Mutating a nanobody against a YchJ-like protein

The target was a YchJ-like middle NTF2-like domain-containing protein from Microbacterium, possibly a single domain of it. Its site included helix residue F42, strand residues such as W71, Y95 and L104, and loop residues W54 and P60 through D66.

Target sequence: MTRSSCDCDTGRRYADCCEPFHTVAAHAGTPVELMRSRYSAFARGLNDYLVATWHPGTLPGEIVTDPSVQWTALEIIDAPEPTPRRGIVEFVAHYREGGRDAQLHERSRFVFQSARWWYLDGEHSSS

Starting nanobody: DVQLVESGGGLVQPGGSLRLSCAASESISSSDGLAWYRQGPGEQRELVAVIIGPGILKYADSVKGRFTISRDNAKNMVYLLMSNLRPEDTAVYYCNRRGKGPWGQGTQVTVSS

Modelled complex:
């Protein structure tokens, strides 16, 4: 039963939250939706979805998810209203690696191009 | 300047294993990525494996299934676990921020019977 809840911590079932994006039944309509769907894809090891939503100009090549990293929680820090073509989402993603808890604090950039949102890249927030 | 120091190389027989280590002098942001490169005798330096951040990896086709890159953020360490080594893996191995900044001295891996 707990596997039916979406990884991105919206409190919704996966089938009603991120699964439609992962199956390409819909496209994420905002940078926050895209970021949440990509987080869920990391948690589920959905390599193809991560590649398909990464802007071709910034994609590092053929990537694979790292099964040694367990994503445990997602916290949105800031998601200002996007412009028609650009968005920012700042988040903390919690994970477990080698039996230790850790976190990724990232400010991710997104662009709207070719009728959909794309992930560009992210910067680590220092201190 | 972040300094990166490679270690763990040595002489091994074909089919053997080694674990290379890369010690960083300070934290490296997830967006900079950390990579292992190698340069064989008379060859150009080539990318072997990249950690872009937690949960995202990339491997050269020649090492997929045999090499594993990993990271310990608490220790500022990146590792390359090499298994089922072949003579063509013989090279000096370097750790770098995806080609940015200065290269270290590297660590020699020699695979020979």

All structures and changes in binding described here were predicted by computation, and none was observed in an experiment. Residues are numbered sequentially along each chain, without an antibody numbering scheme.

The starting nanobody met the target through CDR2. Its G55 and L57 made backbone-to-backbone hydrogen bonds with target D66 and V64, respectively, and its I52, P54, I56, K58 and Y59 also made contact. Each variant was made by mutating the template, meaning the best nanobody so far.

G55->H/R98->K was far inferior to the starting design by the score. Binder G55 had bonded to target D66, while R98 in CDR3 had no steady contact, and the variant could not be placed reliably. A bulky ring replacing glycine is the likelier cause, though the mutations were not separated.

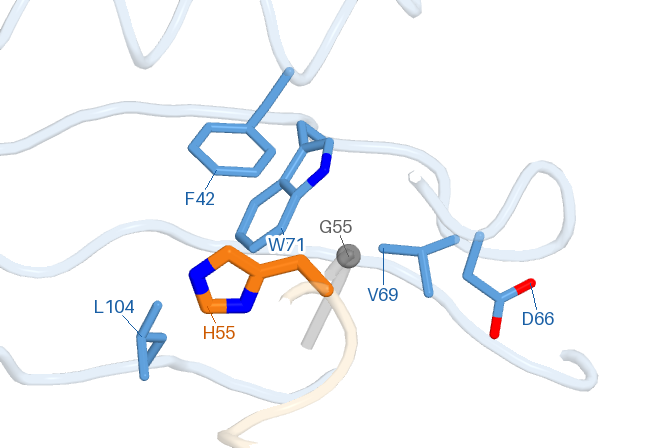
G55->H near target F42, D66 and W71, with the old side chain gray, the new one orange and target residues blue. Each close-up shows one of several predicted models, with close polar atoms joined by dashes; the discussion ignores those that don't recur across predictions.

I52->L/I56->L was superior by the score and became the template. Binder position 52 still rested on target P60, and 56 on target F42, W54 and I63. Leucine branches one carbon farther from the backbone than isoleucine, which may have fitted these hydrophobic partners better.

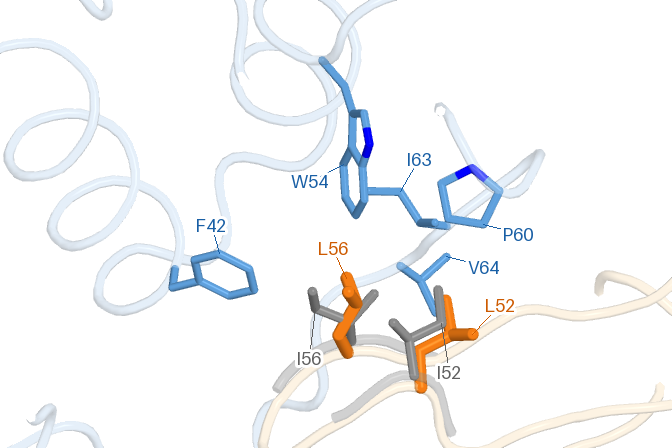
I52->L/I56->L with target F42, W54, P60 and I63.

D32->N/G55->S/L57->A/Y59->F proved far inferior, with no dependable pose. In the template, G55 and L57 had supplied backbone bonds, L57 and Y59 had lain against target V64, and D32 in CDR1 had no stable partner. Several supports changed together, so none can be singled out.

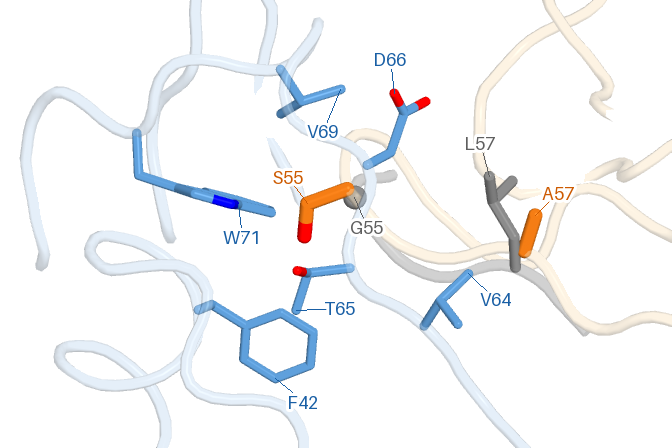
G55->S/L57->A overlaid on the template's pose, beside target V64, T65 and D66.

With P54->V, the nanobody was superior by the score, and the mutation was carried forward. Valine met the same target residues as proline: W71, Y95 and L104. Elsewhere, binder L57, K58 and K64 lost their packing against target V64, P60 and E62, respectively. The contacts do not explain the gain, though valine may have fitted the hydrophobic patch better or relaxed the backbone.

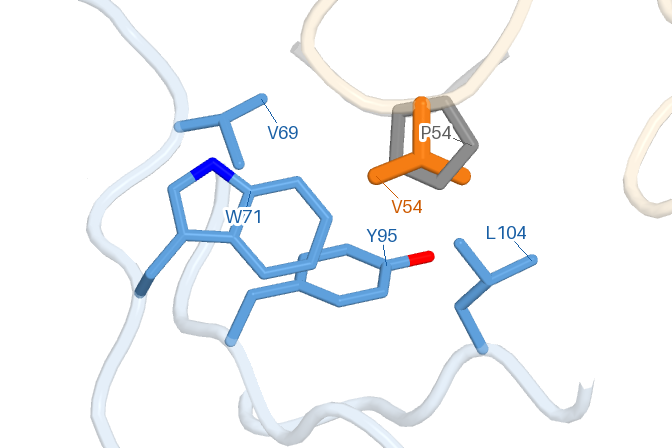
P54->V among target V69, W71, Y95 and L104.

V54->I/L57->Q was far inferior to this new template, and its position on the target was uncertain. It enlarged the side chain facing target W71, Y95 and L104 and put a polar amide where leucine had leaned on target D66. Either could have disturbed the fit.

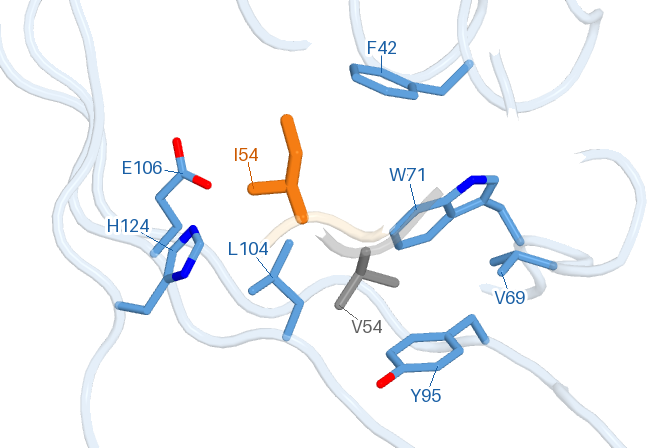
V54->I overlaid on the template's pose, near target W71, Y95 and L104.

By the score, L56->Y/L57->V was far inferior too, and no reliable complex emerged. Tyrosine may have been too large for the space beside target F42, W54 and I63, while the shorter valine may have lost leucine's packing against target D66.

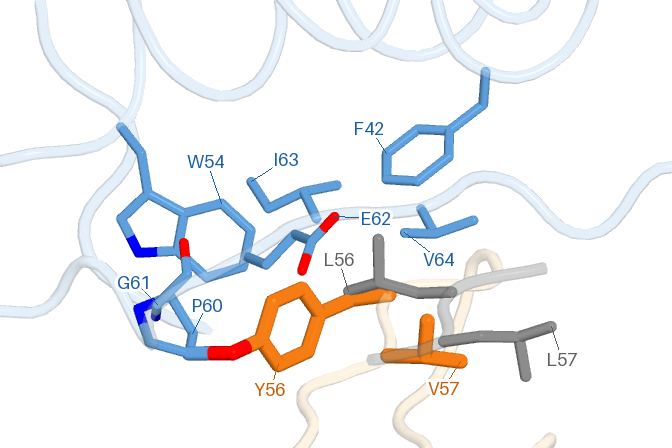
L56->Y/L57->V with target F42, W54, I63 and V64.

L52->I/V54->G/L57->G/Y59->T came out far inferior, without a settled pose. It removed or shortened side chains that had touched the target's W71 patch, D66 and V64. The two new glycines probably also made CDR2 more flexible and costlier to hold in place.

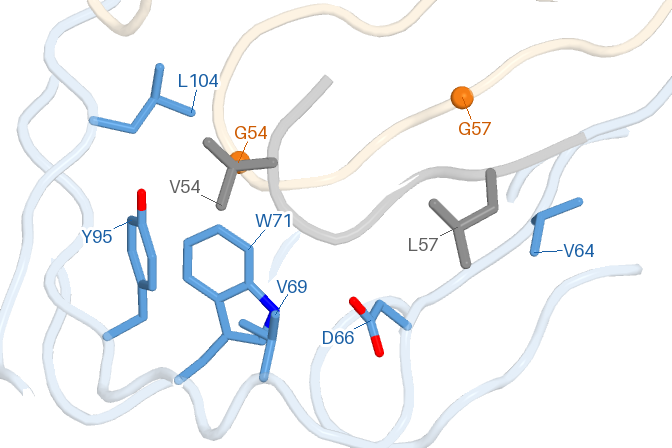
V54->G/L57->G with target V64, D66, W71 and Y95.

L52->P alone was far inferior by the score. Leucine had contacted target P60, whereas the proline variant had no trustworthy placement. Proline restricts the backbone and lacks an amide hydrogen, so it may have distorted the start of CDR2.

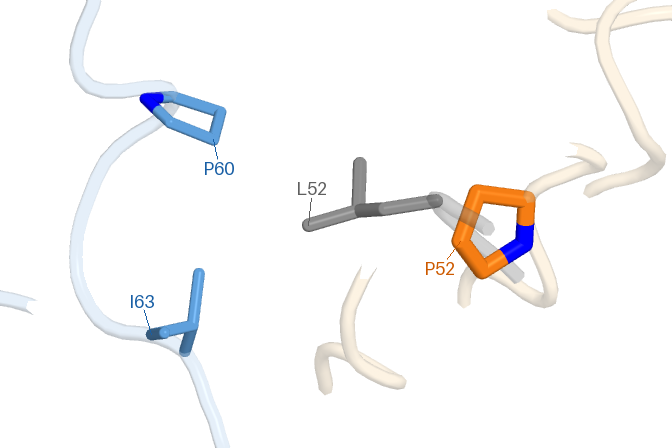
L52->P overlaid on the template's pose, near target P60 and I63.

L57->E was likewise far inferior and left the pose unresolved. Leucine had bonded through its backbone to target V64 and rested against target D66. Glutamate can make the same backbone bond, so the likely problems were the loss of hydrophobic surface and a negative charge beside that aspartate.

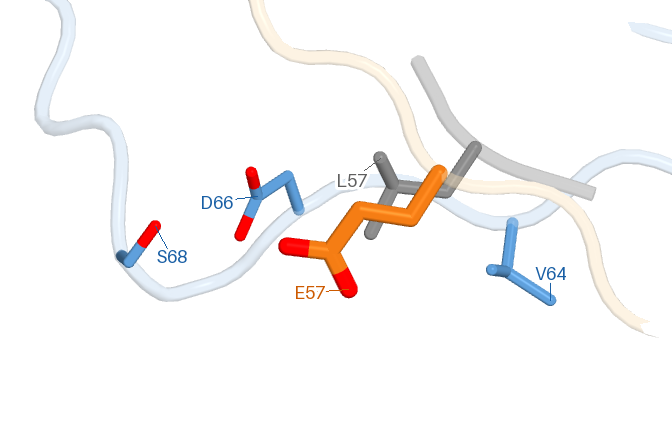
L57->E overlaid on the template's pose, beside target V64, D66 and S68.

The reversion L56->I was inferior by the score. Isoleucine kept target F42 and I63 but no longer reached W54, and the salt bridge from binder framework R71 to target E97 disappeared. This isolated a preference for leucine at 56 in this template, although isoleucine had reached target W54 in the starting design.

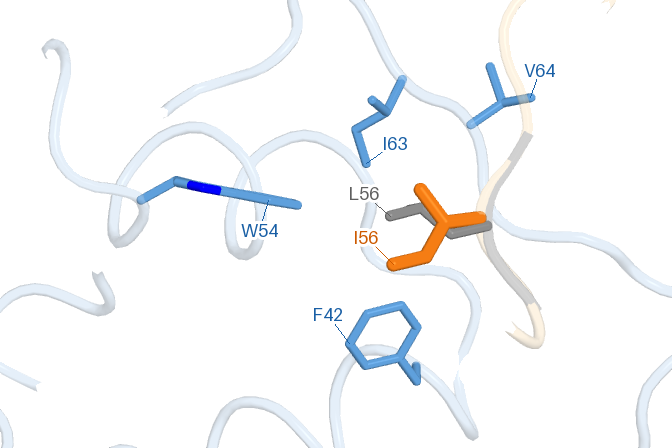
L56->I among target F42, W54, I63 and V64.

For L52->I/G55->S, the result was far inferior, and the contacts with target P60 and D66 gave way to an uncertain pose. Since the starting nanobody had docked with I52, suspicion falls on serine. Glycine fits tight spaces and adopts backbone angles that other residues disfavor.

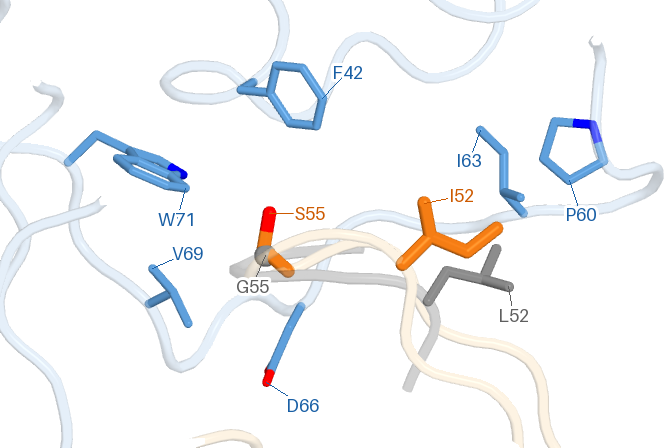
L52->I/G55->S with target P60, I63, D66 and W71.

K58->R/Y59->F was inferior to the template. Arginine preserved lysine's hydrogen bond to the backbone of target P60 and added packing against target E62, but phenylalanine only grazed target V64, where tyrosine had packed. That weakened contact may have outweighed the added one.

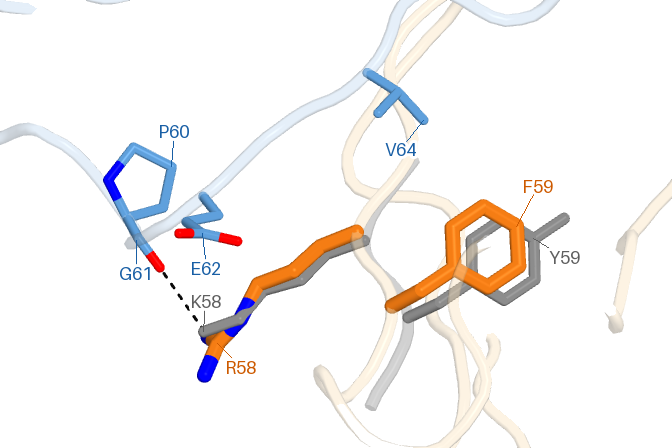
K58->R/Y59->F beside target P60, E62 and V64.

G55->A/L57->A was far inferior by the score and could not be docked with confidence. Both positions had paired with the target backbone, at D66 and V64. Alanine retains the groups needed for those bonds, which suggests that the pairing also depended on local shape or packing.

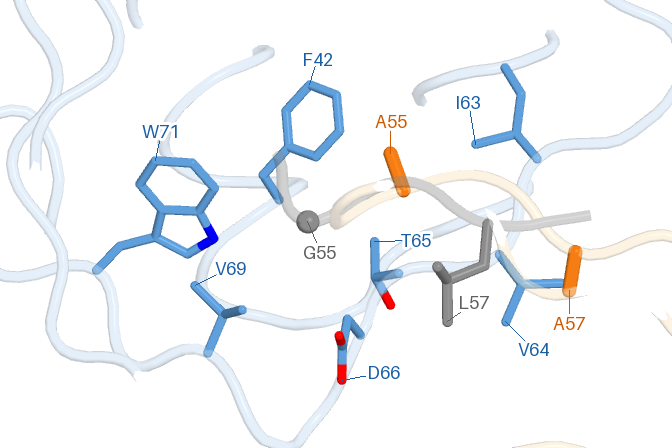
G55->A/L57->A with target V64, T65 and D66.

On its own, V54->I was inferior. Isoleucine still contacted target W71, Y95 and L104, so its extra carbon may simply have fitted less well. Because the pose survived here, the larger loss with V54->I/L57->Q probably involved the glutamine.

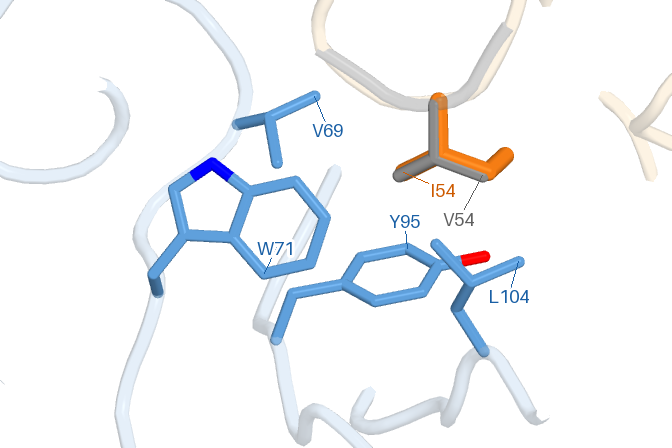
V54->I among target V69, W71, Y95 and L104.

D32->S/K58->L was about level by the score, and the template stayed. Binder position 32 lost a faint contact with target H124. Leucine at 58 traded the hydrogen bond to target P60 for packing along target G61, E62 and I63, while binder V54 gained target V69. The new packing may have offset the lost bond.

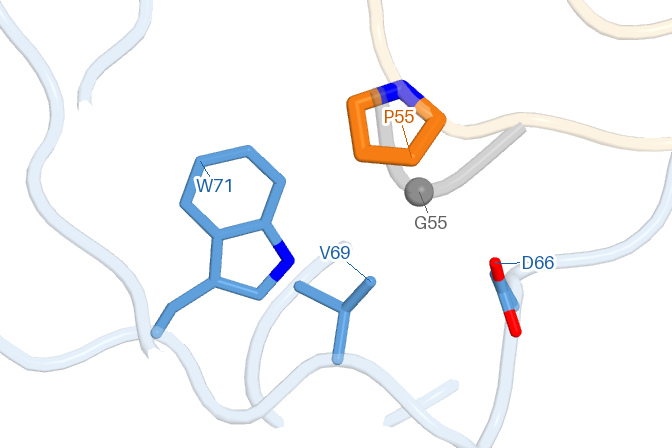
G55->P near target D66, V69 and W71.



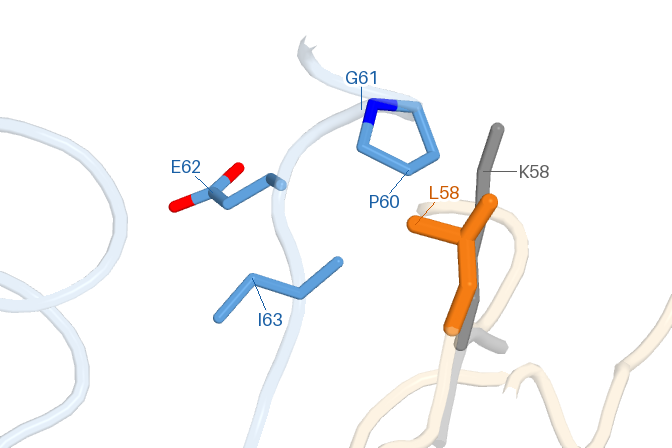
K58->L beside target P60, G61, E62 and I63.

Just before that variant, G55->P had been made from the same template and was far inferior, with no reliable pose. Glycine had bonded to the backbone of target D66. Proline's rigid ring and missing amide hydrogen probably disrupted that arrangement, consistent with the losses in every other variant that replaced binder G55.

S31->T/L52->V/K58->I/R98->K was superior by the score and became the template. Isoleucine at 58 replaced lysine's hydrogen bond with packing against target P60, G61 and I63. Valine at 52 left target P60 and only brushed I63, and binder positions 31 and 98 had no steady contact before or after. Better hydrophobic coverage of the target loop is plausible, but no single mutation can be credited.

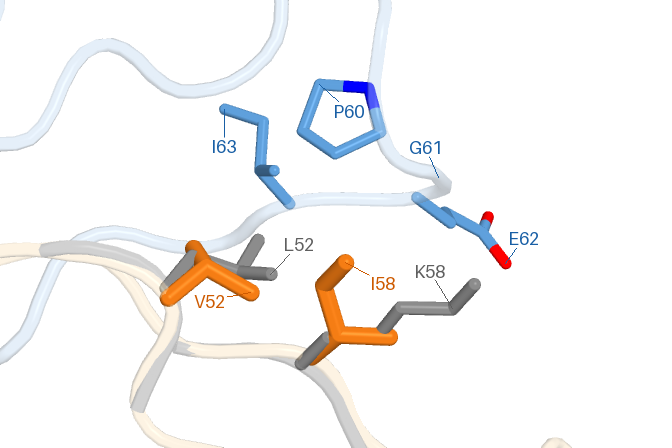
L52->V/K58->I beside target P60, G61, E62 and I63.

S30->N/V54->Y was far inferior to that template. Binder position 30, which had skimmed target S126, now hydrogen-bonded to target Y95 and the backbone of target Q103. Tyrosine kept valine's partners, binder T31 and L57 gained packing on target H124 and V64, and binder Y59 gained a backbone bond to target E62. These added contacts do not explain the loss, though the large ring may have strained the fit.

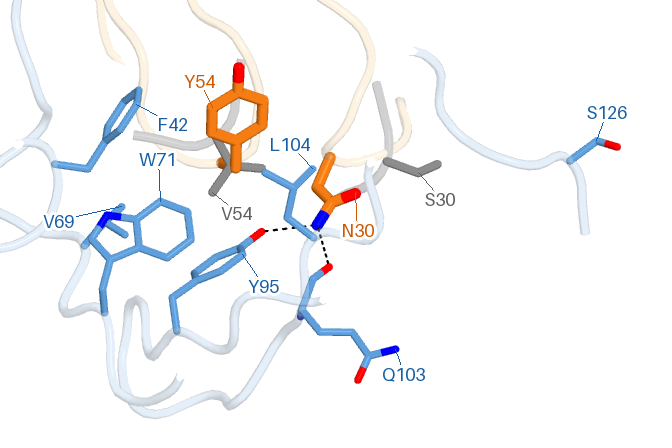
S30->N/V54->Y with target W71, Y95, Q103, L104 and S126.

The best design overall therefore carried S31->T/I52->V/P54->V/I56->L/K58->I/R98->K. It was far superior to the start by the score, with a confidently predicted interface.

Final nanobody: DVQLVESGGGLVQPGGSLRLSCAASESISSTDGLAWYRQGPGEQRELVAVIVGVGLLIYADSVKGRFTISRDNAKNMVYLLMSNLRPEDTAVYYCNRKGKGPWGQGTQVTVSS

Beyond CDR2, its S29 made a backbone hydrogen bond to target S126, and its framework K64 and R71 formed salt bridges with target E62 and E97. Binder D61 lay close to the like charge of target E62.

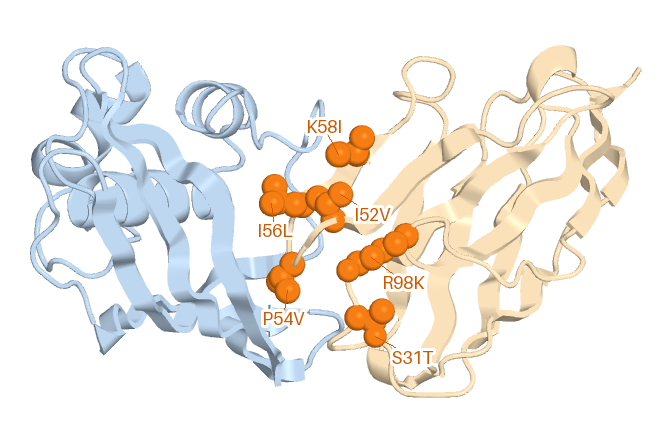
The final complex, with the target pale blue, the binder pale orange and side chains that differ from the start as orange spheres.

The predictions favored a binder whose CDR2 pairs with the target backbone at V64 and D66, keeping glycine at binder position 55 and leucine at 57. Around that pairing, they favored a compact valine at 54 against target W71, Y95 and L104, and leucine at 56 against target F42, W54 and I63. Isoleucine at 58 along the target's P60 loop and tyrosine at 59 on target V64 were supported only by combined mutations. The predictions argued against proline at 52 or 55, a negative charge at 57 and side chains larger than valine at 54, and every variant that replaced binder G55 or L57 was far inferior.